# Designing a minibinder against glucosamine 6-phosphate N-acetyltransferase

The target is glucosamine 6-phosphate N-acetyltransferase from Poales, the plant order that includes grasses. The sequence used here may cover only one domain.

Target sequence: MTQTQACFADLATLGDNHYVGVIEDPVSGRILASGSVLIERKFIRGGCKVGHIEDVVVDKAARRIHLGQRIVDHLVHYAKTIGCYKVILDCKPDLRGFYKKCGFVESNVQMALYF

The site centers on target strands H18–E24, L32–S36 and the stretch around E54–V58, bordered by a short helix at T13–N17 and a loop at D25–I31. It mixes greasy side chains, such as V20, I31 and V57, with acidic ones, such as E24, E54 and D55. The binder has 94 residues, with three helices and a short strand near its N-terminus.

Starting design: SSNVRLMRAGMARLFKILLRQALRNAEKMTEKHFELLAEVFRTYEVFFKYARELERLIREGKSPDDPERARIYREAMRASRTFVKAFIKFIFSL

A model of the two together, with the target as the first chain:
Amino acid sequence: MTQTQACFADLATLGDNHYVGVIEDPVSGRILASGSVLIERKFIRGGCKVGHIEDVVVDKAARRIHLGQRIVDHLVHYAKTIGCYKVILDCKPDLRGFYKKCGFVESNVQMALYF
Amino acid sequence: SSNVRLMRAGMARLFKILLRQALRNAEKMTEKHFELLAEVFRTYEVFFKYARELERLIREGKSPDDPERARIYREAMRASRTFVKAFIKFIFSL
């Protein structure tokens, strides 16, 4: 099994509020997956933190080595470490099974108004 | 401050990845790839502008509840999201 390498970049000018993770194949140099988490501080709940996972992408050619779950697990761990009481995301309906395997449950529906 | 050091370290990591991927794929980069790359730099400039402004307001002693500081924080967060989307779009276009 090909060994992969994860690199996390913290854009922390905003106090640990944006993390980006990248998984690279060190042999080929190909980027196999990426994802990010944004940290929202909520004043309503006494300053509680919520993590927002965005931009999870897995290279289609990279296949079947669970890189999607790996990147999501890393982002969730980061969010827990900095004190988020929950992590949320939006996904296409066909990704519900994938995120359920990552430990997520369905919670809300996103509404959008386009201009 | 420690936030400035973390920003430089995080940005250096992303630009190292960006540079390595651009160099690895240089011979096959098309006009579209260069347009995507230019967007990465443009969005980074917007993010950097707001990050510097936020750092200035913090150095001036503005509280997180200060209206200008709160607005600049929201703009910086919005800009960082736009930068990351551009970065990923370029990386996965290769």

All structures and binding outcomes here are computational estimates, and none has been measured.

## G10I

In simulations, the G10I variant binds far less favorably than the starting design. Binder G10 sits in a loop, grazing target A9, D10 and L11. With isoleucine there, the complex has no reliable placement. A branched side chain may not fit, or the loop may need glycine's flexibility.

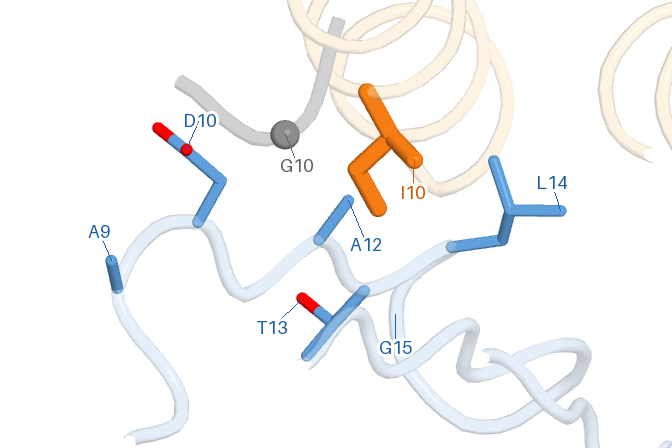
G10I beside target A9, D10 and A12–G15, with the old side chain in gray, the new one in orange and target residues in blue. Here and below, any dashes link polar atoms that lie close in one sampled model; only those that persist from model to model count as bonds in the text.

## Q21K

Predicted binding after Q21K is weaker. On the binder's first helix, Q21 hydrogen bonds to the backbone of target G29 and rests against I31. Lysine only brushes target R30 and I31. The lost bond is a likely cost, and a positive charge near R30 may add to it.

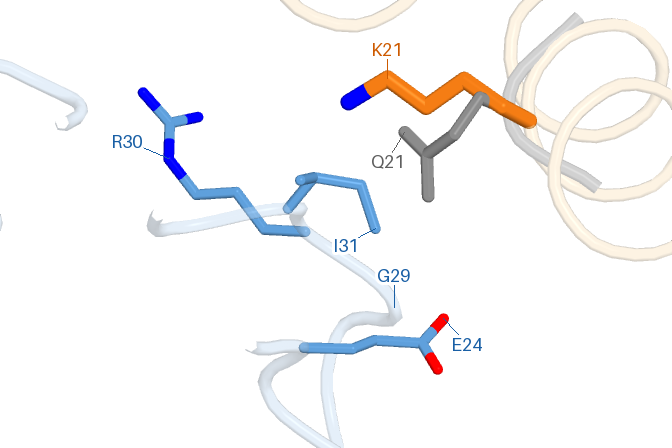
Q21K with target E24, G29, R30 and I31.

## R81D

With R81D, binding is expected to decrease. R81, on the binder's third helix, lies against target L38 and forms a salt bridge with E54. Aspartate loses both and puts a negative charge near target E54 and D55. The binder shifts, plausibly because attraction has become repulsion.

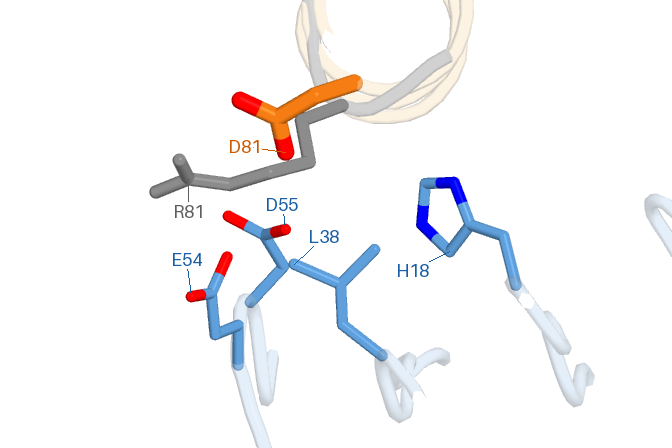
R81D with target H18, L38, E54 and D55.

## V84Y

Following V84Y, the modelled complex shows improved binding. Valine, on the third helix, touches target H18 and V20. Tyrosine keeps these, reaches target L14, S36 and D55, and hydrogen bonds to S34 and the backbone of G35. A large ring with a polar tip seems well suited to this mixed surface.

The binder repositions, gaining contacts around target L14–D16 and losing those with L11 and N17. This is now the best design so far, and Y84 carries forward.

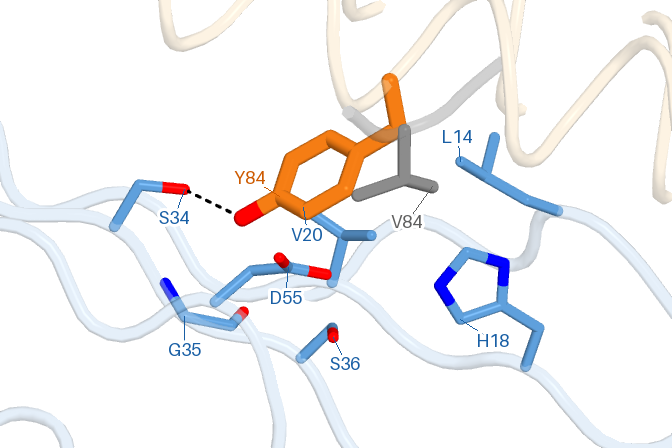
V84Y with target L14, H18, V20, S34–S36 and D55.

## Q21E and Y84F

The simulated Q21E and Y84F variant binds far less favorably than the best design so far. Binder E21 still touches target I31, but its carboxylate cannot donate a hydrogen bond to G29. F84 lacks the hydroxyl, losing the bonds to target S34 and G35 along with contact to L14 and H18. Either substitution could be responsible, and both are dropped.

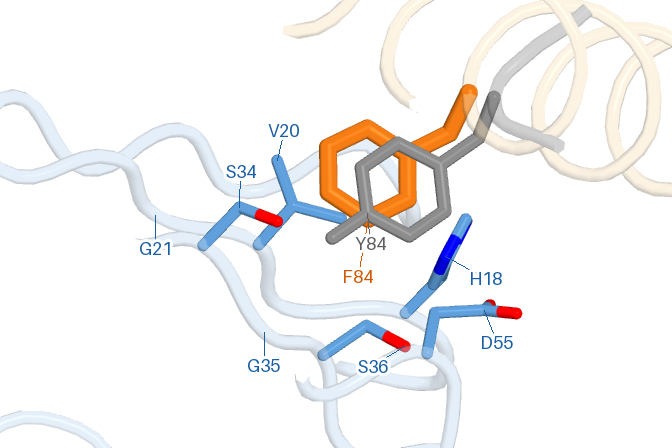
Y84F with target H18, V20, G21, S34–S36 and D55.

## N3D

Computed binding after N3D is about the same. In the binder's N-terminal loop, N3 leans on target D16, whereas aspartate only skims target L14. Small gains and losses elsewhere may balance out, and the design keeps N3.

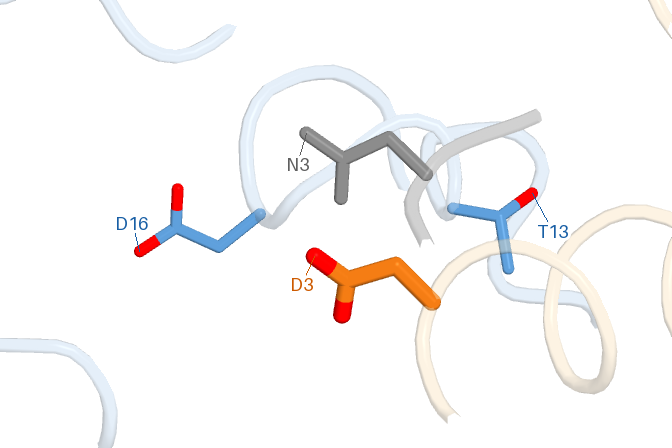
N3D with target T13 and D16.

## M7Q and S80F

Once M7Q and S80F are introduced, binding is expected to fall. On the binder's strand, M7 contacts target L14 and G15, while Q7 instead pairs its backbone with target V22. On the third helix, S80 hydrogen bonds to the backbone of target L14, while F80 presses against target L11, H18 and V20.

The pose changes, pairing binder R5 with target E24 but costing several older contacts. The new backbone bonds evidently aren't enough, and the two substitutions' effects can't be separated. Neither is kept.

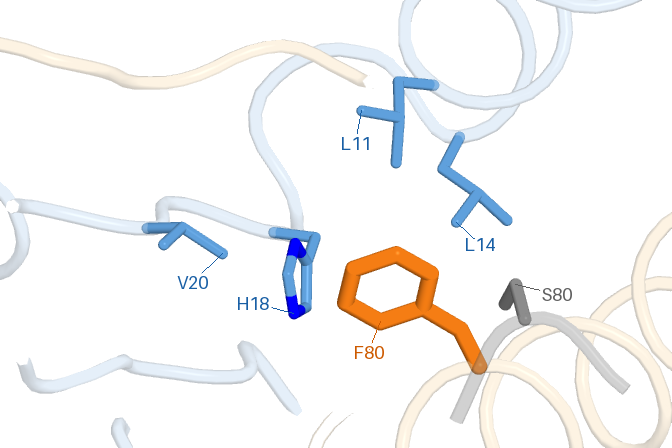
S80F with target L11, L14, H18 and V20.

## N3V

Following N3V, predicted binding is essentially unchanged. Valine gives up the contact with target D16 and finds no lasting replacement. Together with N3D, this suggests binder position 3 contributes little. N3 stays.

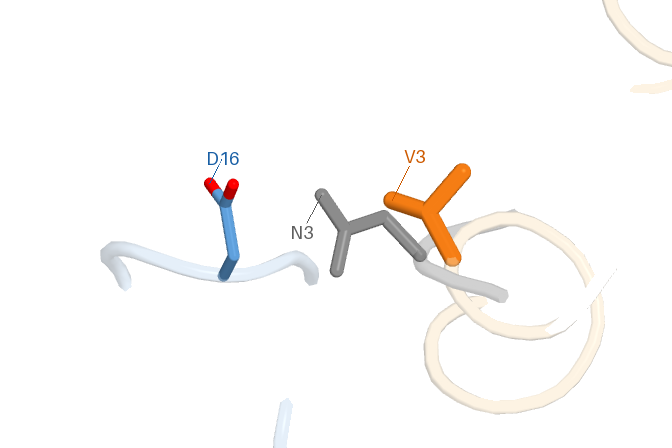
N3V with target D16.

## R20K and F92L

In simulations, the R20K and F92L variant binds far less favorably. R20, on the binder's first helix, forms a salt bridge with target E24. F92, near the end of the third, nestles among target I31–S34 and V57–D59. Both substitutions preserve general chemical character, yet no dependable complex emerges. This variant alone can't show which one matters.

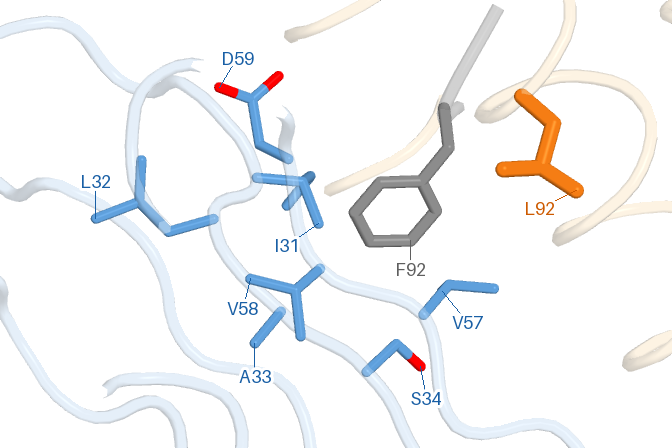
F92L with target I31–S34 and V57–D59.

## M77A and R81Y

Binding after M77A and R81Y is predicted to be about the same. Both lie on the binder's third helix. Methionine's contact with target G15 gives way to a faint one between alanine and A12. Tyrosine covers target H18 and L38, just as arginine does.

In this pose R81 has no salt bridge to lose, so a bulky neutral side chain may serve equally well. The best design so far is unchanged.

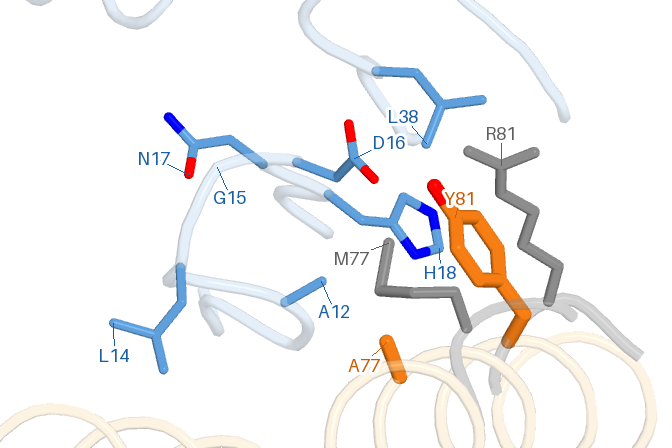
M77A and R81Y with target A12, L14–H18 and L38.

## F92L

With F92L alone, binding is expected to drop sharply. The phenylalanine ring spans target I31–S34 and V57–D59, but leucine reaches only V57. Binder I88 also loses touch with target D55. Being hydrophobic seems insufficient here, where the broad ring probably acts as an anchor. This substitution could account for much of the loss seen alongside R20K.

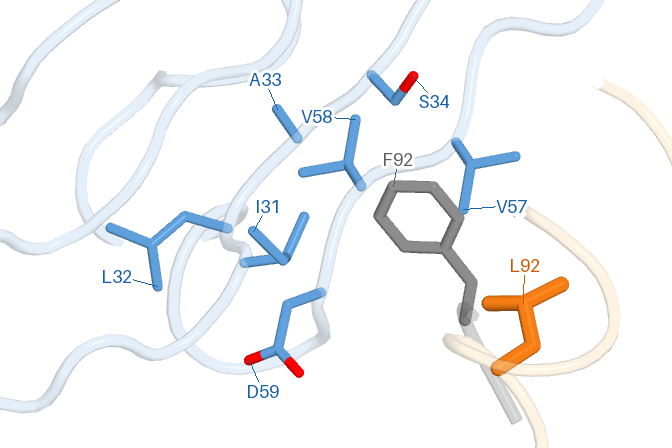
F92L with target I31–S34 and V57–D59.

## R24A

Following R24A, the modelled complex binds about as well as before. R24, on the binder's first helix, hydrogen bonds to the backbone of target S28 and touches G29. Alanine makes no persistent contact, so these interactions at the rim of the site appear to be worth little. With no gain, R24 stays.

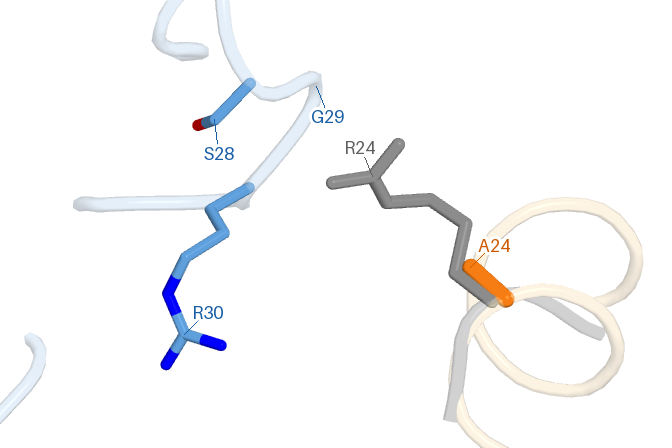
R24A with target S28, G29 and R30.

## I17Y and R20Y

The I17Y and R20Y variant binds far less favorably in simulations. On the binder's first helix, Y17 keeps isoleucine's contact with target I31 and adds a hydrogen bond to the G29 backbone. Y20 forfeits the salt bridge with target E24 and only grazes S28, while binder Q21 loses contact with I31. The missing charge pair is a plausible cause, though crowding by two rings could also contribute.

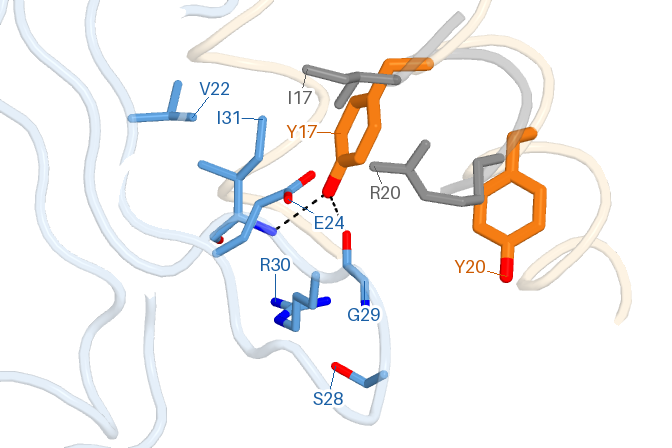
I17Y and R20Y with target V22, E24 and S28–I31.

## L14E

Predicted binding after L14E is much weaker. Binder L14, on the first helix, sits against target A12 and the target's own L14. With glutamate, the binder has no trustworthy position on the target. Burying a charge among nonpolar side chains is probably too costly.

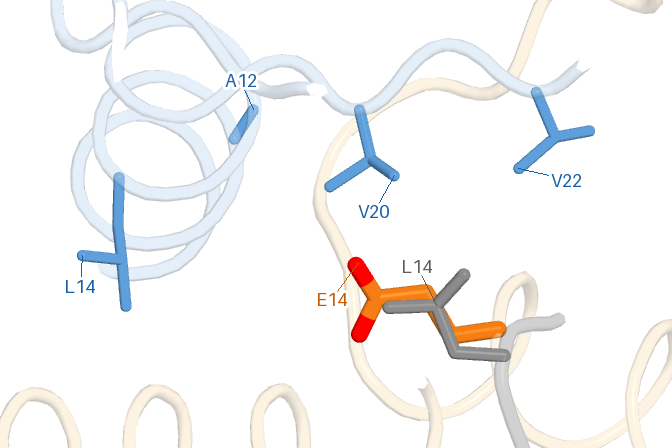
Binder L14E with target A12, L14, V20 and V22.

## L14Q

With L14Q, binding is expected to decrease steeply. Glutamine is neutral, yet replacing the leucine that touches target A12 and L14 again leaves the complex poorly defined. Charge alone therefore seems not to explain the glutamate result, and the position likely needs a hydrophobic side chain.

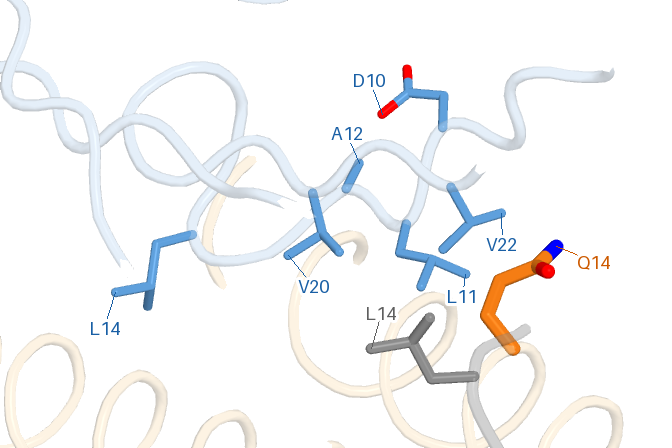
Binder L14Q with target D10–A12, L14, V20 and V22.

## L14E and R24Q

Following L14E and R24Q, the complex shows badly impaired predicted binding. The substitutions replace the binder's leucine against target A12 and L14 and its arginine beside S28 and G29, and no convincing pose results. L14E does this unaided, so little can be learned about R24Q.

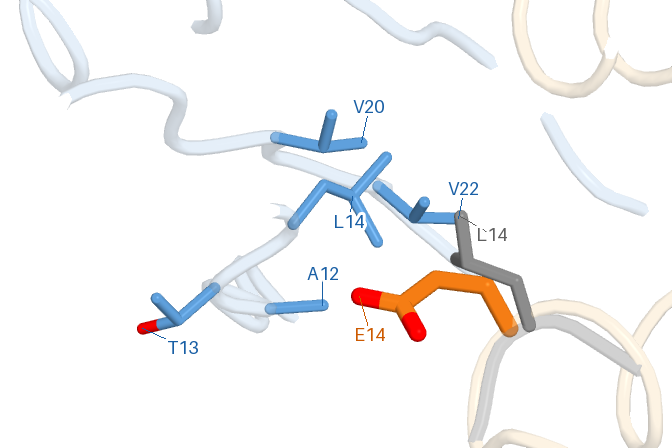
Binder L14E with target A12–L14, V20 and V22, the variant laid onto the earlier design's pose.

## V4L and M7Y

In simulations, the V4L and M7Y variant binds far more favorably than the best design so far. V4, in the binder's N-terminal loop, has no stable target contact, but leucine tucks against target I23, D25, L32 and L67. Y7 leaves methionine's spot by target L14 and G15 to pair its backbone with V22, lie across V22 and E24, and hydrogen bond to E24.

The binder shifts, and its R5 gains a backbone bond and a salt bridge with target E24, plus contact with P26. The binder's strand now runs along the edge of the target's sheet. Similar pairing appears with M7Q and S80F without a predicted benefit, so the side chains that reinforce it may be the difference. Neither substitution can be credited alone, and both carry forward.

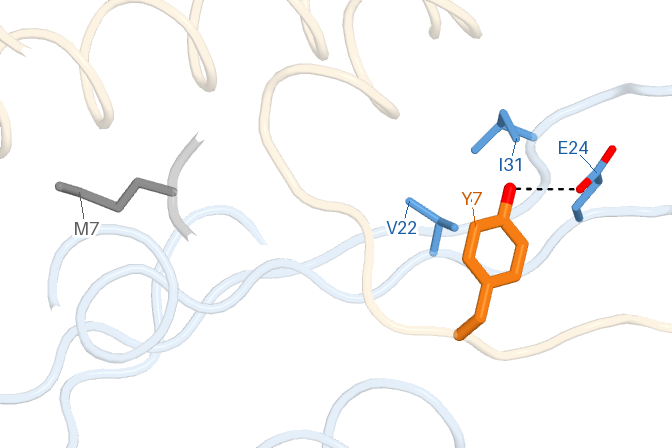
M7Y with target V22, E24 and I31, the old binder laid onto the new pose.

## A76V and K85R

Computed binding after A76V and K85R is much weaker. On the third helix, A76 touches target L14, but valine has no steady partner. R85 preserves lysine's salt bridges with target E54 and D55 and lies closer against D55.

The pose moves, and binder L4 loses target I23, D25 and L32. That distant loss may explain the outcome, but the local contacts don't reveal which substitution triggers it. Both are dropped.

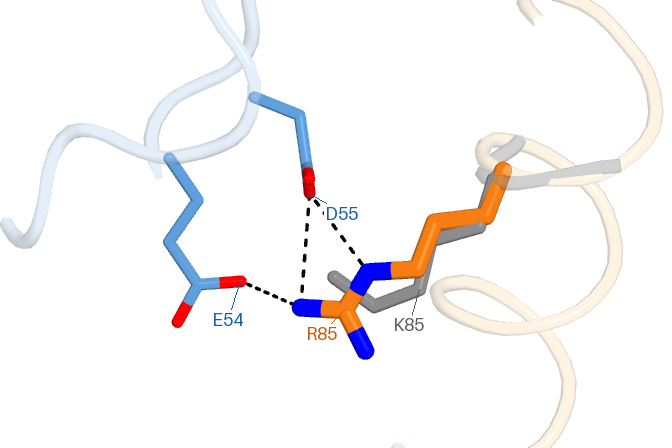
K85R with target E54 and D55.

## The final design

The best design overall combines V4L, M7Y and V84Y. It is predicted to bind far better than the starting design, with a confidently modelled interface.

Final design: SSNLRLYRAGMARLFKILLRQALRNAEKMTEKHFELLAEVFRTYEVFFKYARELERLIREGKSPDDPERARIYREAMRASRTFYKAFIKFIFSL

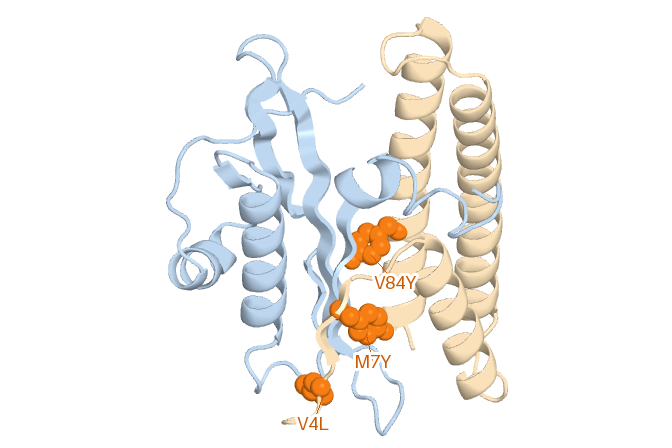
The whole final complex, with the target in pale blue, the binder in pale orange and the side chains changed by V4L, M7Y and V84Y as orange spheres.

## What this target wants from a binder

The predictions favor a binder strand that pairs with target V20, V22 and E24 through binder A9, Y7 and R5. They favor it together with leucine at position 4, reaching the greasy patch at target I23, L32 and L67, and tyrosine at position 7.

On the binder's helices, they favor hydrophobic leucine at 14, near target V20, and phenylalanine at 92, between target I31 and V57. Position 84 does best with tyrosine, which offers both a ring and hydrogen bonds to target S34 and G35. Glutamine at 21 suits the target's G29 backbone. Binder R20, R81 and K85 complement target E24, E54 and D55, though none is shown to need its positive charge, and position 81 tolerates tyrosine alongside M77A.

The predictions disfavor polar side chains at binder position 14, leucine at 92, isoleucine in place of G10, lysine at 21 and aspartate at 81. Binder positions 3 and 24 look forgiving, at least in the pose where they were varied.